# Mutating a minibinder against an Orientia phospholipase/carboxylesterase family protein

Target sequence: MHQLEITSKESETKQLIVLLHGVGSNGHDLISIAPFMQQSFPAAHFFAPNGIEPYDGGLYGYQWFSLKQRDPAILKIELERTTPLIIDLINQKQKQLGLANQDTILIGFSQGVMASIYLTLSAEIPFKATVGFSGAMISPNSVTCIKTPICLIHGKEDTVVPYDISLNMYQILQSYQVKVEHYVIDNLTHSIDINGINIANNFIRQMIFD

Starting minibinder: DEEVYDEIIELMKEFAELFPENDEEFEEYFNELFKLYREFREVIREGPEDDEERYEKVQELIEKMREFVEEVKEKRR

The predicted pose of the binder on its target:
């Protein structure tokens, strides 16, 4: 595993940005967006771990949990099983950098959004911010953290995860009284474009500096 | 091959440095570069089962991405 991390441009690391990829992908794929964020966050360390288990659907790639069965109740059981392992990855990196949840931003794509939001809503100590690209959500049984602000970004032409799902996520998160922003990008499919990256950068800058 | 990803990340860093934030030309160039990157991902995930064919396709796409970045450099001078 070569570049699963991109280190801070400054001598003191002030933020950890964790990137959680989509099902069947890997950390090398998602960390490709970090160069386009680094100018905004020169003191950030970017960390894009591989999913905690091999992808069920093929010989290549990783996943955060199984999607063999897509019943929401089964997906919740899968998230409950795997979330402790994902938290352990994040906590180990935080220790190495001398950082904590209040210094940590979670960024998910697709399945990675489900993991990121589940972690966010179940945290004991709030993360600084969470950004979800093209995702969905499963709520934990007990929402113990509503203080982390969330930004949802979704392509209008997404045929893998219809953007109506992100509108429903926005409404659910509002009902929990989470501070949440929601952006739909015209002419975007199931992917991240520069408009989405710019929206994320602006949102995160507001959370760190304002 | 993990060295391939390292090369792509360095190309992405080089490309990102060519543009300040909010540059209107950047969106079109970004979309072109990431179209090649998505083709690379498709080869990795669903490309030829033969390792040599897959490697050759991967190398071709990296070269196209490198050439594109160089073209953008020249146009921006």
């Amino acid at each position: 595993m070569h570049q699963l991390e991109i280190t801070s441009k400054e001598s003191e690391t002030k933020q950890l940005i964790v990137l959680l990829h989509g099902v069947g992908s890997n950390g090398h794929d998602l960390i490709s967006i970090a160069p386009f964020m680094q100018q905004s966050f020169p003191a950030a360390h970017f960390f894009a771990p591989n999913g905690i288990e091999p992808y069920d659907g093929g010989l290549y790639g990783y996943q955060w949990f199984s999607l063999k069965q897509r019943d929401p109740a089964i997906l919740k059981i899968e998230l409950e099983r795997t979330t402790p392992l994902i938290i352990d990855l994040i906590n180990q990196k935080q220790k190495q950098l001398g950082l904590a949840n209040q210094d940590t931003i979670l960024i998910g794509f697709s399945q990675g959004v489900m993991a990121s939001i589940y972690l966010t809503l179940s945290a004991e100590i709030p993360f600084k911010a969470t950004v979800g690209f093209s995702g969905a959500m499963i709520s934990p049984n007990s929402v113990t953290c509503i203080k982390t602000p969330i930004c949802l970004i979704h392509g209008k032409e997404d045929t893998v995860v219809p953007y109506d799902i992100s509108l429903n996520m926005y409404q659910i998160l509002q009902s929990y009284q989470v501070k949440v922003e929601h952006y739909v990008i015209d002419n975007l499919t199931h992917s991240i474009d520069i408009n989405g990256i710019n929206i994320a950068n602006n949102f995160i800058r507001q959370m760190i500096f304002d | 091959d993990e060295e391939v990803y390292d090369e792509i990340i360095e190309l992405m860093k080089e490309f990102a440095e060519l543009f300040p934030e909010n540059d209107e030309e950047f969106e079109e160039y970004f979309n072109e570069l990431f179209k090649l990157y998505r083709e690379f991902r498709e080869v990795i995930r669903e490309g030829p089962e033969d390792d040599e064919e897959r490697y050759e396709k991967v190398q071709e796409l990296i070269e196209k991405m490198r050439e594109f970045v160089e073209e953008v450099k020249e146009k921006r001078r």

All structures and outcomes here come from computational prediction, and none has been tested experimentally.

## Mutant 1

Y5R/D6E/K13R/I44V sharply reduces predicted binding. In the starting design, Tyr5 hydrogen-bonds to target Asn26 and rests on His28, while Asp6 bonds to target His2. Lys13 lies against the target's Ile6 and Pro35, and Ile44 against its Tyr60. The mutant has no reliable pose, so the damage cannot be located.

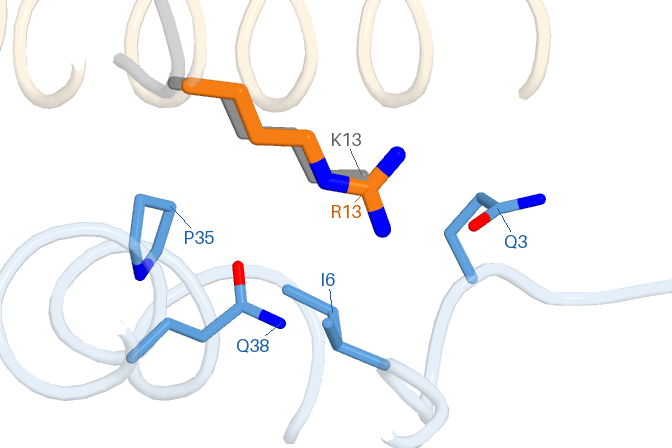
K13R near target Gln3, Ile6, Pro35 and Gln38, with the old side chain gray, the new one orange and target residues blue. Each close-up shows one of several predicted models, with close polar atoms joined by dashes; the text goes by what most predictions agree on, which may be fewer bonds.

## Mutant 2

I9F/M12F/A16L/Y37N makes the modelled interaction much weaker. No dependable placement emerges. Three mutations add bulk where the binder's first helix meets target Ile31, Ser32, Pro35 and Phe36, so crowding is plausible. Asn37 may also be too short to replace the tyrosine's hydrogen bonds to target Asp29.

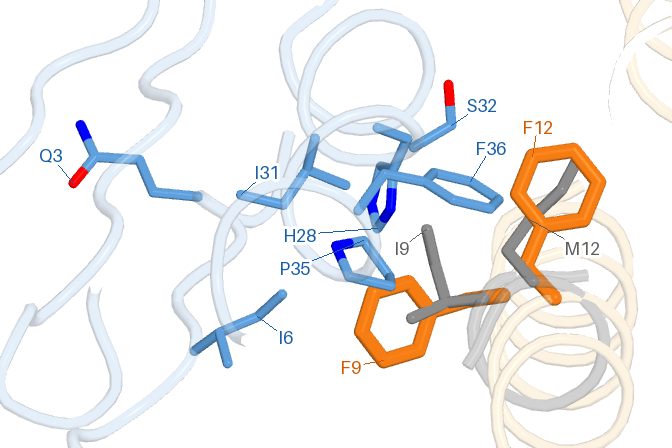
I9F and M12F beside target Ile31, Ser32, Pro35 and Phe36.

## Mutant 3

With Y5H/F19L/Y37E, predicted affinity decreases steeply. His5 stays against target His28 but lacks the bond to Asn26, and Leu19 loses a faint contact with target Gln39. The likeliest problem is Glu37, which replaces hydrogen bonds to target Asp29 with a nearby negative charge.

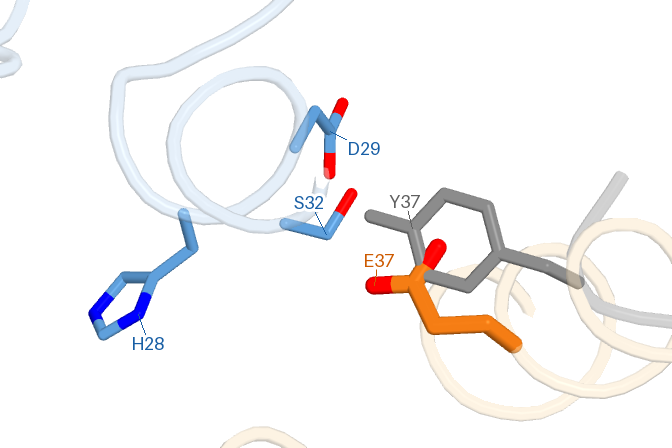
Y37E near target His28, Asp29 and Ser32.

## Mutant 4

I9V/N31D/R41N underperforms in silico. The shorter Val9 touches target Gln3 and Ile6 but no longer Ile31 or Ser32. Asn41 offers target Asp29 a neutral hydrogen bond in place of arginine's salt bridge. Either loss could matter, while binder position 31 has no consistent contact before or after.

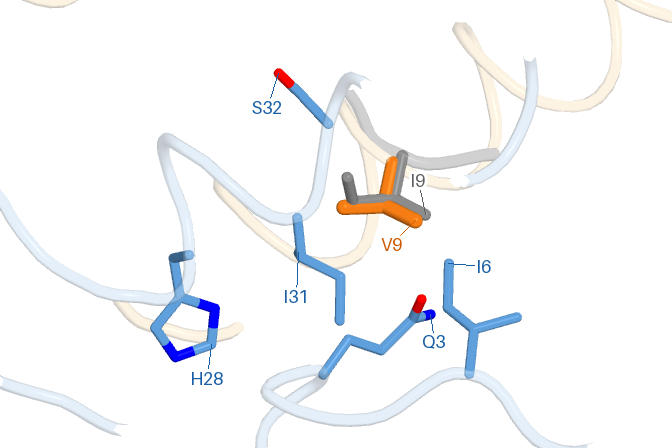
I9V among target Gln3, Ile6, Ile31 and Ser32.

## Mutant 5

E2H/D6V/A16I/E21Q is expected to be a far weaker binder. Its pose is unresolved. The mutations alter both acids that bond to the target's N-terminus, neutralize a loop glutamate near target Ser40, and put a branched side chain where little Ala16 meets target Pro35 and Phe36.

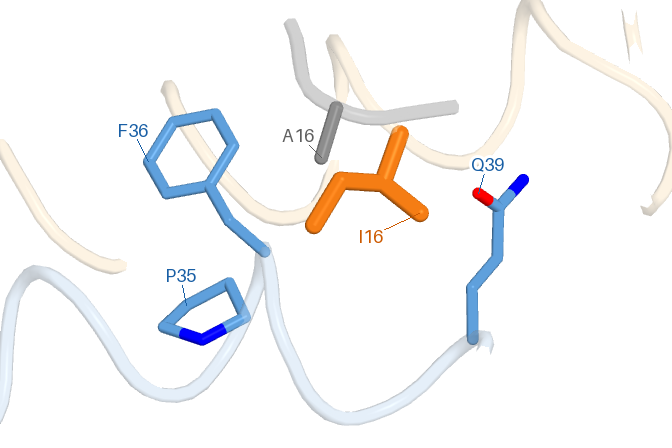
A16I facing target Pro35, Phe36 and Gln39.

## Mutant 6

M12L/F34M/R41L leaves predicted binding essentially unchanged. Leu12 contacts target Ser32 and Pro35, whereas methionine reached Pro35 and Phe36. Met34 only grazes Phe36, which the old ring lay against. Leu41 gives up the salt bridge but rests on target His28 and Asp29, and Tyr37 gains a bond to the His28 backbone. Gains may offset losses, and the starting sequence remains the working design.

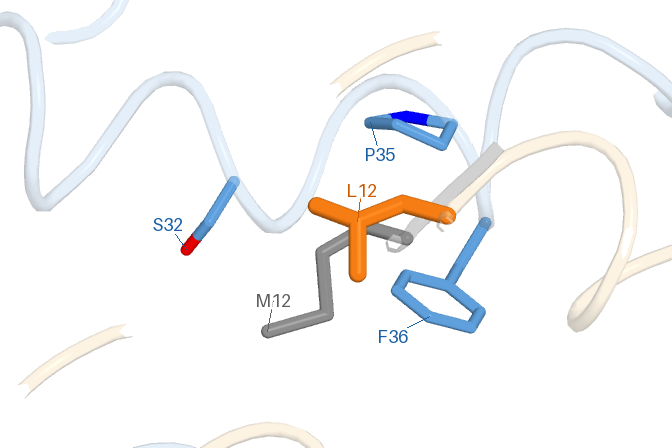
M12L beside target Ser32, Pro35 and Phe36.

## Mutant 7

For E2F/D6H/A16Y/F34I, predicted affinity falls a long way. No trustworthy pose is found. Rings replace the two acids by the target's N-terminus, and an aromatic partner of target Phe36 is removed. Tyr16 is another large substitute for alanine, which strengthens the suspicion that space there is tight.

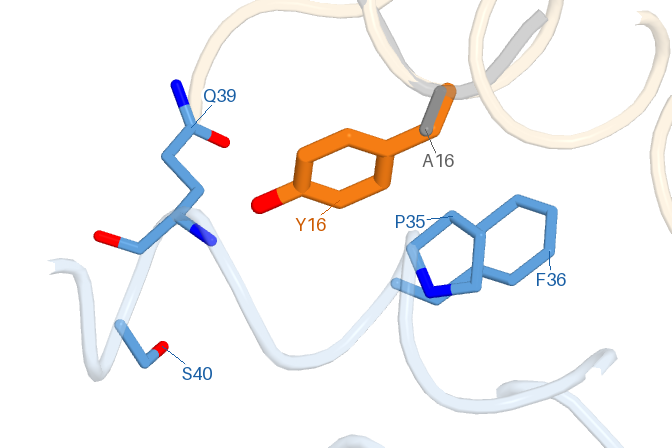
A16Y, laid onto the earlier design's pose, with target Pro35, Phe36, Gln39 and Ser40.

## Mutant 8

E2L/E27T/E49I improves predicted binding. Leu2 trades hydrogen bonds at target Met1 and His2 for packing against His28. Thr27 keeps contact with target Ile194 and loses a bond to Asn195, but removes a negative charge beside Asp193. Binder position 49 stays off the interface. Relieved repulsion and new nonpolar contact are both plausible causes, and all three mutations enter the working design.

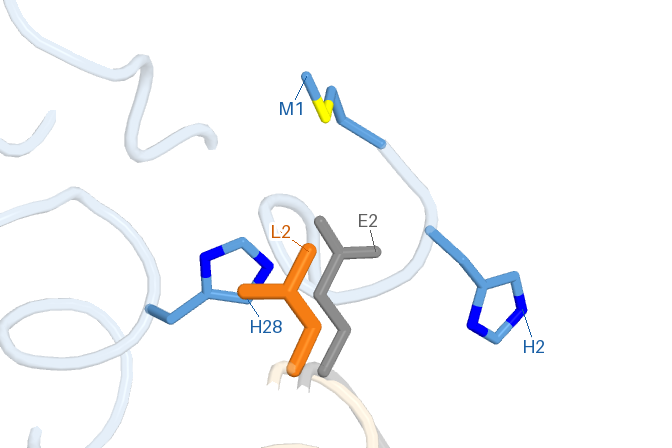
E2L near target Met1, His2 and His28.

## Mutant 9

The modelled interaction gets far weaker with I9T/A16S/R41H. Ile9 sits against target Ile6, Ile31, Ser32 and Pro35, a largely nonpolar patch that the smaller, polar threonine only skims. Ser16 adds a bond to the backbone of target Pro35, and His41 replaces the salt bridge to target Asp29 with a hydrogen bond. These bonds apparently cannot make up for what is lost.

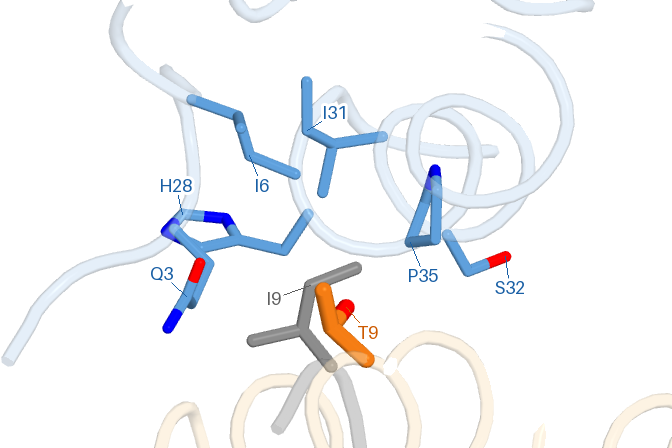
I9T near target Ile6, Ile31, Ser32 and Pro35.

## Mutant 10

L2R/F19S/E21Y decreases predicted affinity. Arg2 shifts from target His28 to Gln3, and Ser19, like the phenylalanine, only brushes target Gln39. In the working design, Glu21 bonds to target Ser40 and pairs with Arg205. Tyrosine does neither, which may contribute to the decline.

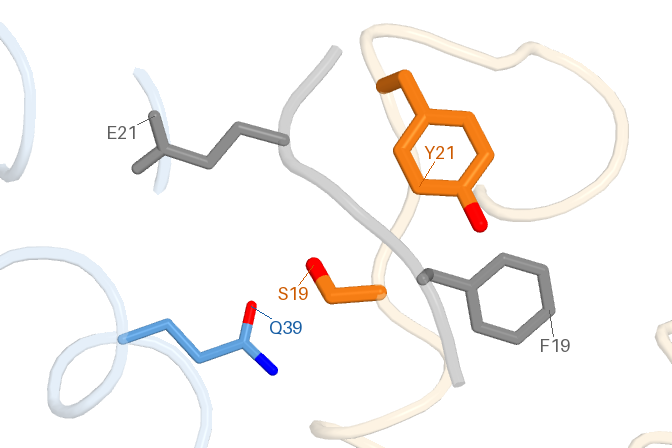
E21Y and F19S near target Gln39, with the old binder laid onto the new pose.

## Mutant 11

L2I/K13L/A16G/F26L performs about the same as the working design in silico. Ile2 moves from target His28 to His2. Leu13 preserves lysine's contacts with target Ile6 and Pro35, suggesting that charge is dispensable there. Leu26 still meets target Phe36 and Ile194, while Gly16 retains only light contact. The mutations are not kept.

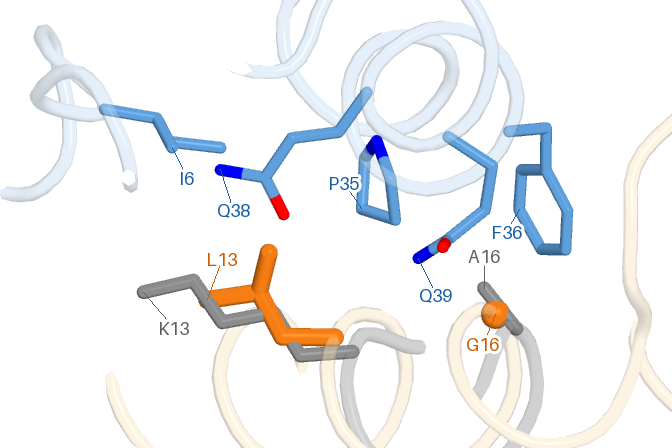
K13L and A16G beside target Ile6, Pro35, Phe36 and Gln39.

## Mutant 12

Predicted binding is greatly reduced by L2I/F15Y/E21D. Ile2 scarcely reaches target His28, and Tyr15 stays on target Phe36 while adding a hydroxyl. Asp21 keeps the charge but loses target Ser40 and Arg205, presumably because it is shorter. Since Ile2 was tolerated in mutant 11, suspicion falls on the other two mutations.

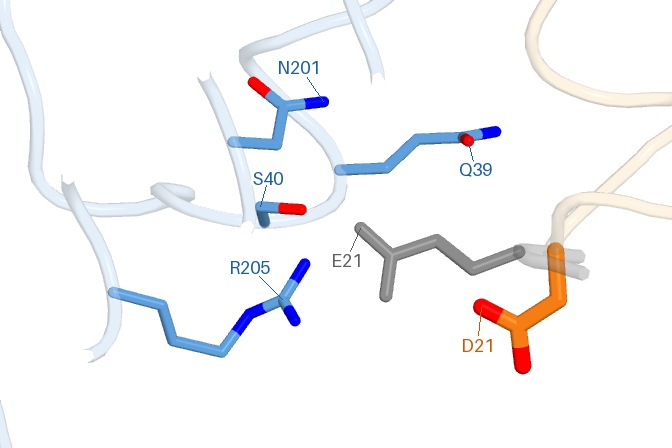
E21D near target Gln39, Ser40, Asn201 and Arg205.

## Mutant 13

A16S/F19H/N31H is expected to be a weaker binder. Ser16 keeps alanine's contacts with target Pro35, Phe36 and Gln39, and neither histidine engages the target steadily. Binder Ile9 slips off target Ile6 and Pro35, but the contacts give no clear explanation.

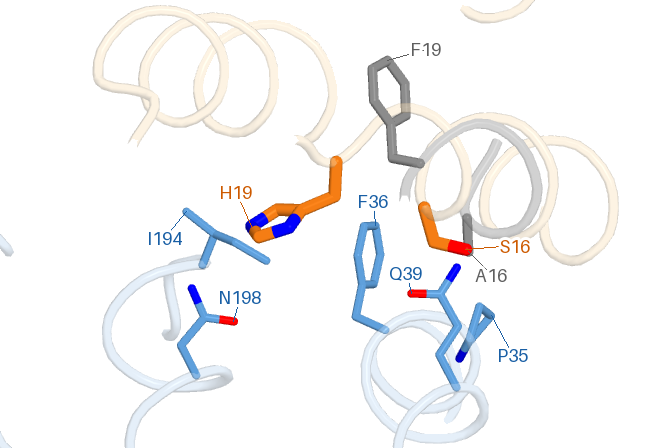
A16S and F19H with target Pro35, Phe36 and Gln39.

## Mutant 14

M12Q/A16Y/R41Q badly underperforms in silico. Without a credible pose, the causes are conjecture. Gln12 brings a polar amide to target Pro35 and Phe36, Tyr16 again adds bulk there, and Gln41 cannot form a salt bridge with target Asp29.

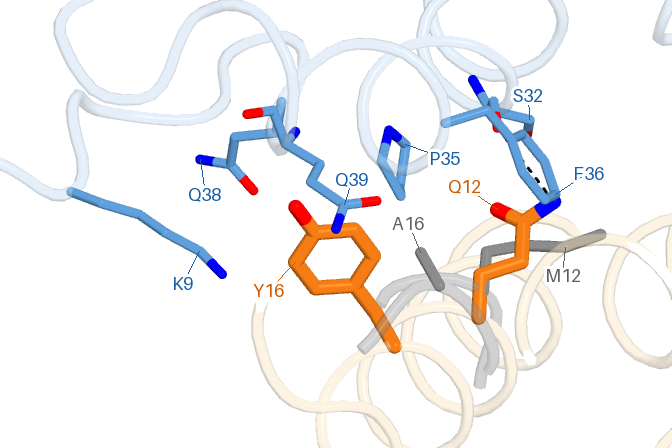
A16Y and M12Q around target Ser32, Pro35, Phe36 and Gln39.

## Mutant 15

D6E/K13S/E17F/F26W greatly weakens the modelled interaction. Ser13 leaves target Ile6 and hardly reaches Pro35, and Phe17 forfeits a salt bridge to target Lys9. Trp26 loses target Phe36 and Ile194, perhaps because it is too large to fit. Glu6, like the aspartate, is only marginally involved.

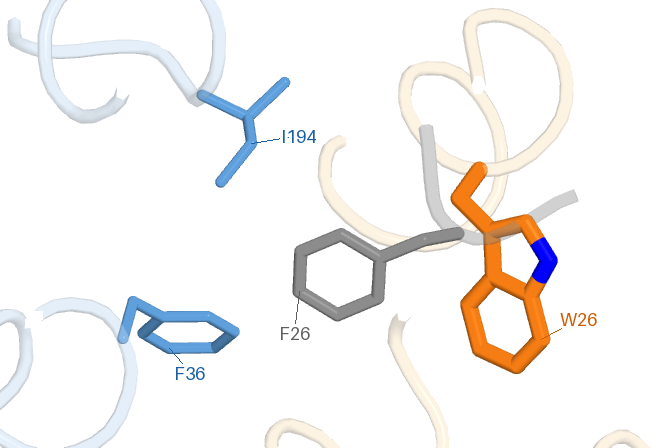
F26W near target Phe36 and Ile194.

## Mutant 16

With M12L/K13Q/N22E/L61V, predicted affinity increases. Leu12 adds target Ser32 to methionine's contacts with Pro35 and Phe36. Gln13 leaves target Ile6 but stays on Pro35 and bonds to Gln38. Unlike the asparagine, Glu22 reaches the target, resting on Ile194 and bonding to Asn198. Binder position 61 remains away from the interface. The new polar contacts may explain the gain, though no mutation is tested alone. All four join the working design.

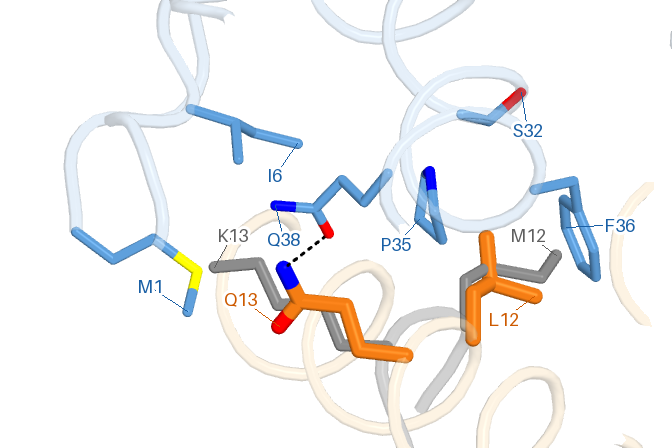
M12L and K13Q beside target Ser32, Pro35, Phe36 and Gln38.

## What the predictions favor

Mutant 16 is the best design overall, combining E2L/E27T/E49I with M12L/K13Q/N22E/L61V. It is expected to be a much stronger binder than the starting design, and its interface is modelled with confidence.

Final sequence: DLEVYDEIIELLQEFAELFPEEDEEFTEYFNELFKLYREFREVIREGPIDDEERYEKVQEVIEKMREFVEEVKEKRR

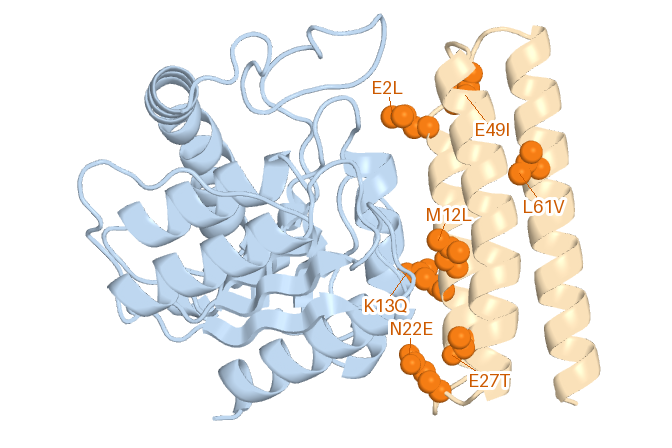
The final complex, with the target pale blue, the binder pale orange and side chains that differ from the start as orange spheres.

Because mutations always come in groups, these preferences are inferences. The predictions favor a nonpolar core around target Pro35, Phe36 and Ile194, supplied by binder Leu12, Phe15, Ala16, Phe26, Phe30 and Phe34. Position 16 should stay tiny: glycine is tolerated, serine appears only in mutants predicted to be weaker, and anything larger accompanies loss of the pose. Leucine or methionine suits position 12, and phenylalanine or leucine suits 26. Isoleucine is preferred at 9, against target Ile6 and Ile31, over smaller or aromatic substitutes.

Around that core, the predictions favor Tyr5 on target His28 and Tyr37 bonding to target Asp29. Arg41 pairs with the same aspartate, though leucine can be tolerated there. Position 13 appears to need a medium-length side chain that reaches target Pro35, with glutamine also bonding to Gln38. Glu17 and Glu22 complement target Lys9 and Asn198. Asp6, Phe19 and Glu21 are best left alone, since every replacement accompanies lower predicted affinity. The main things to avoid are acids facing target Asp29 or Asp193, and extra bulk against Pro35 and Phe36.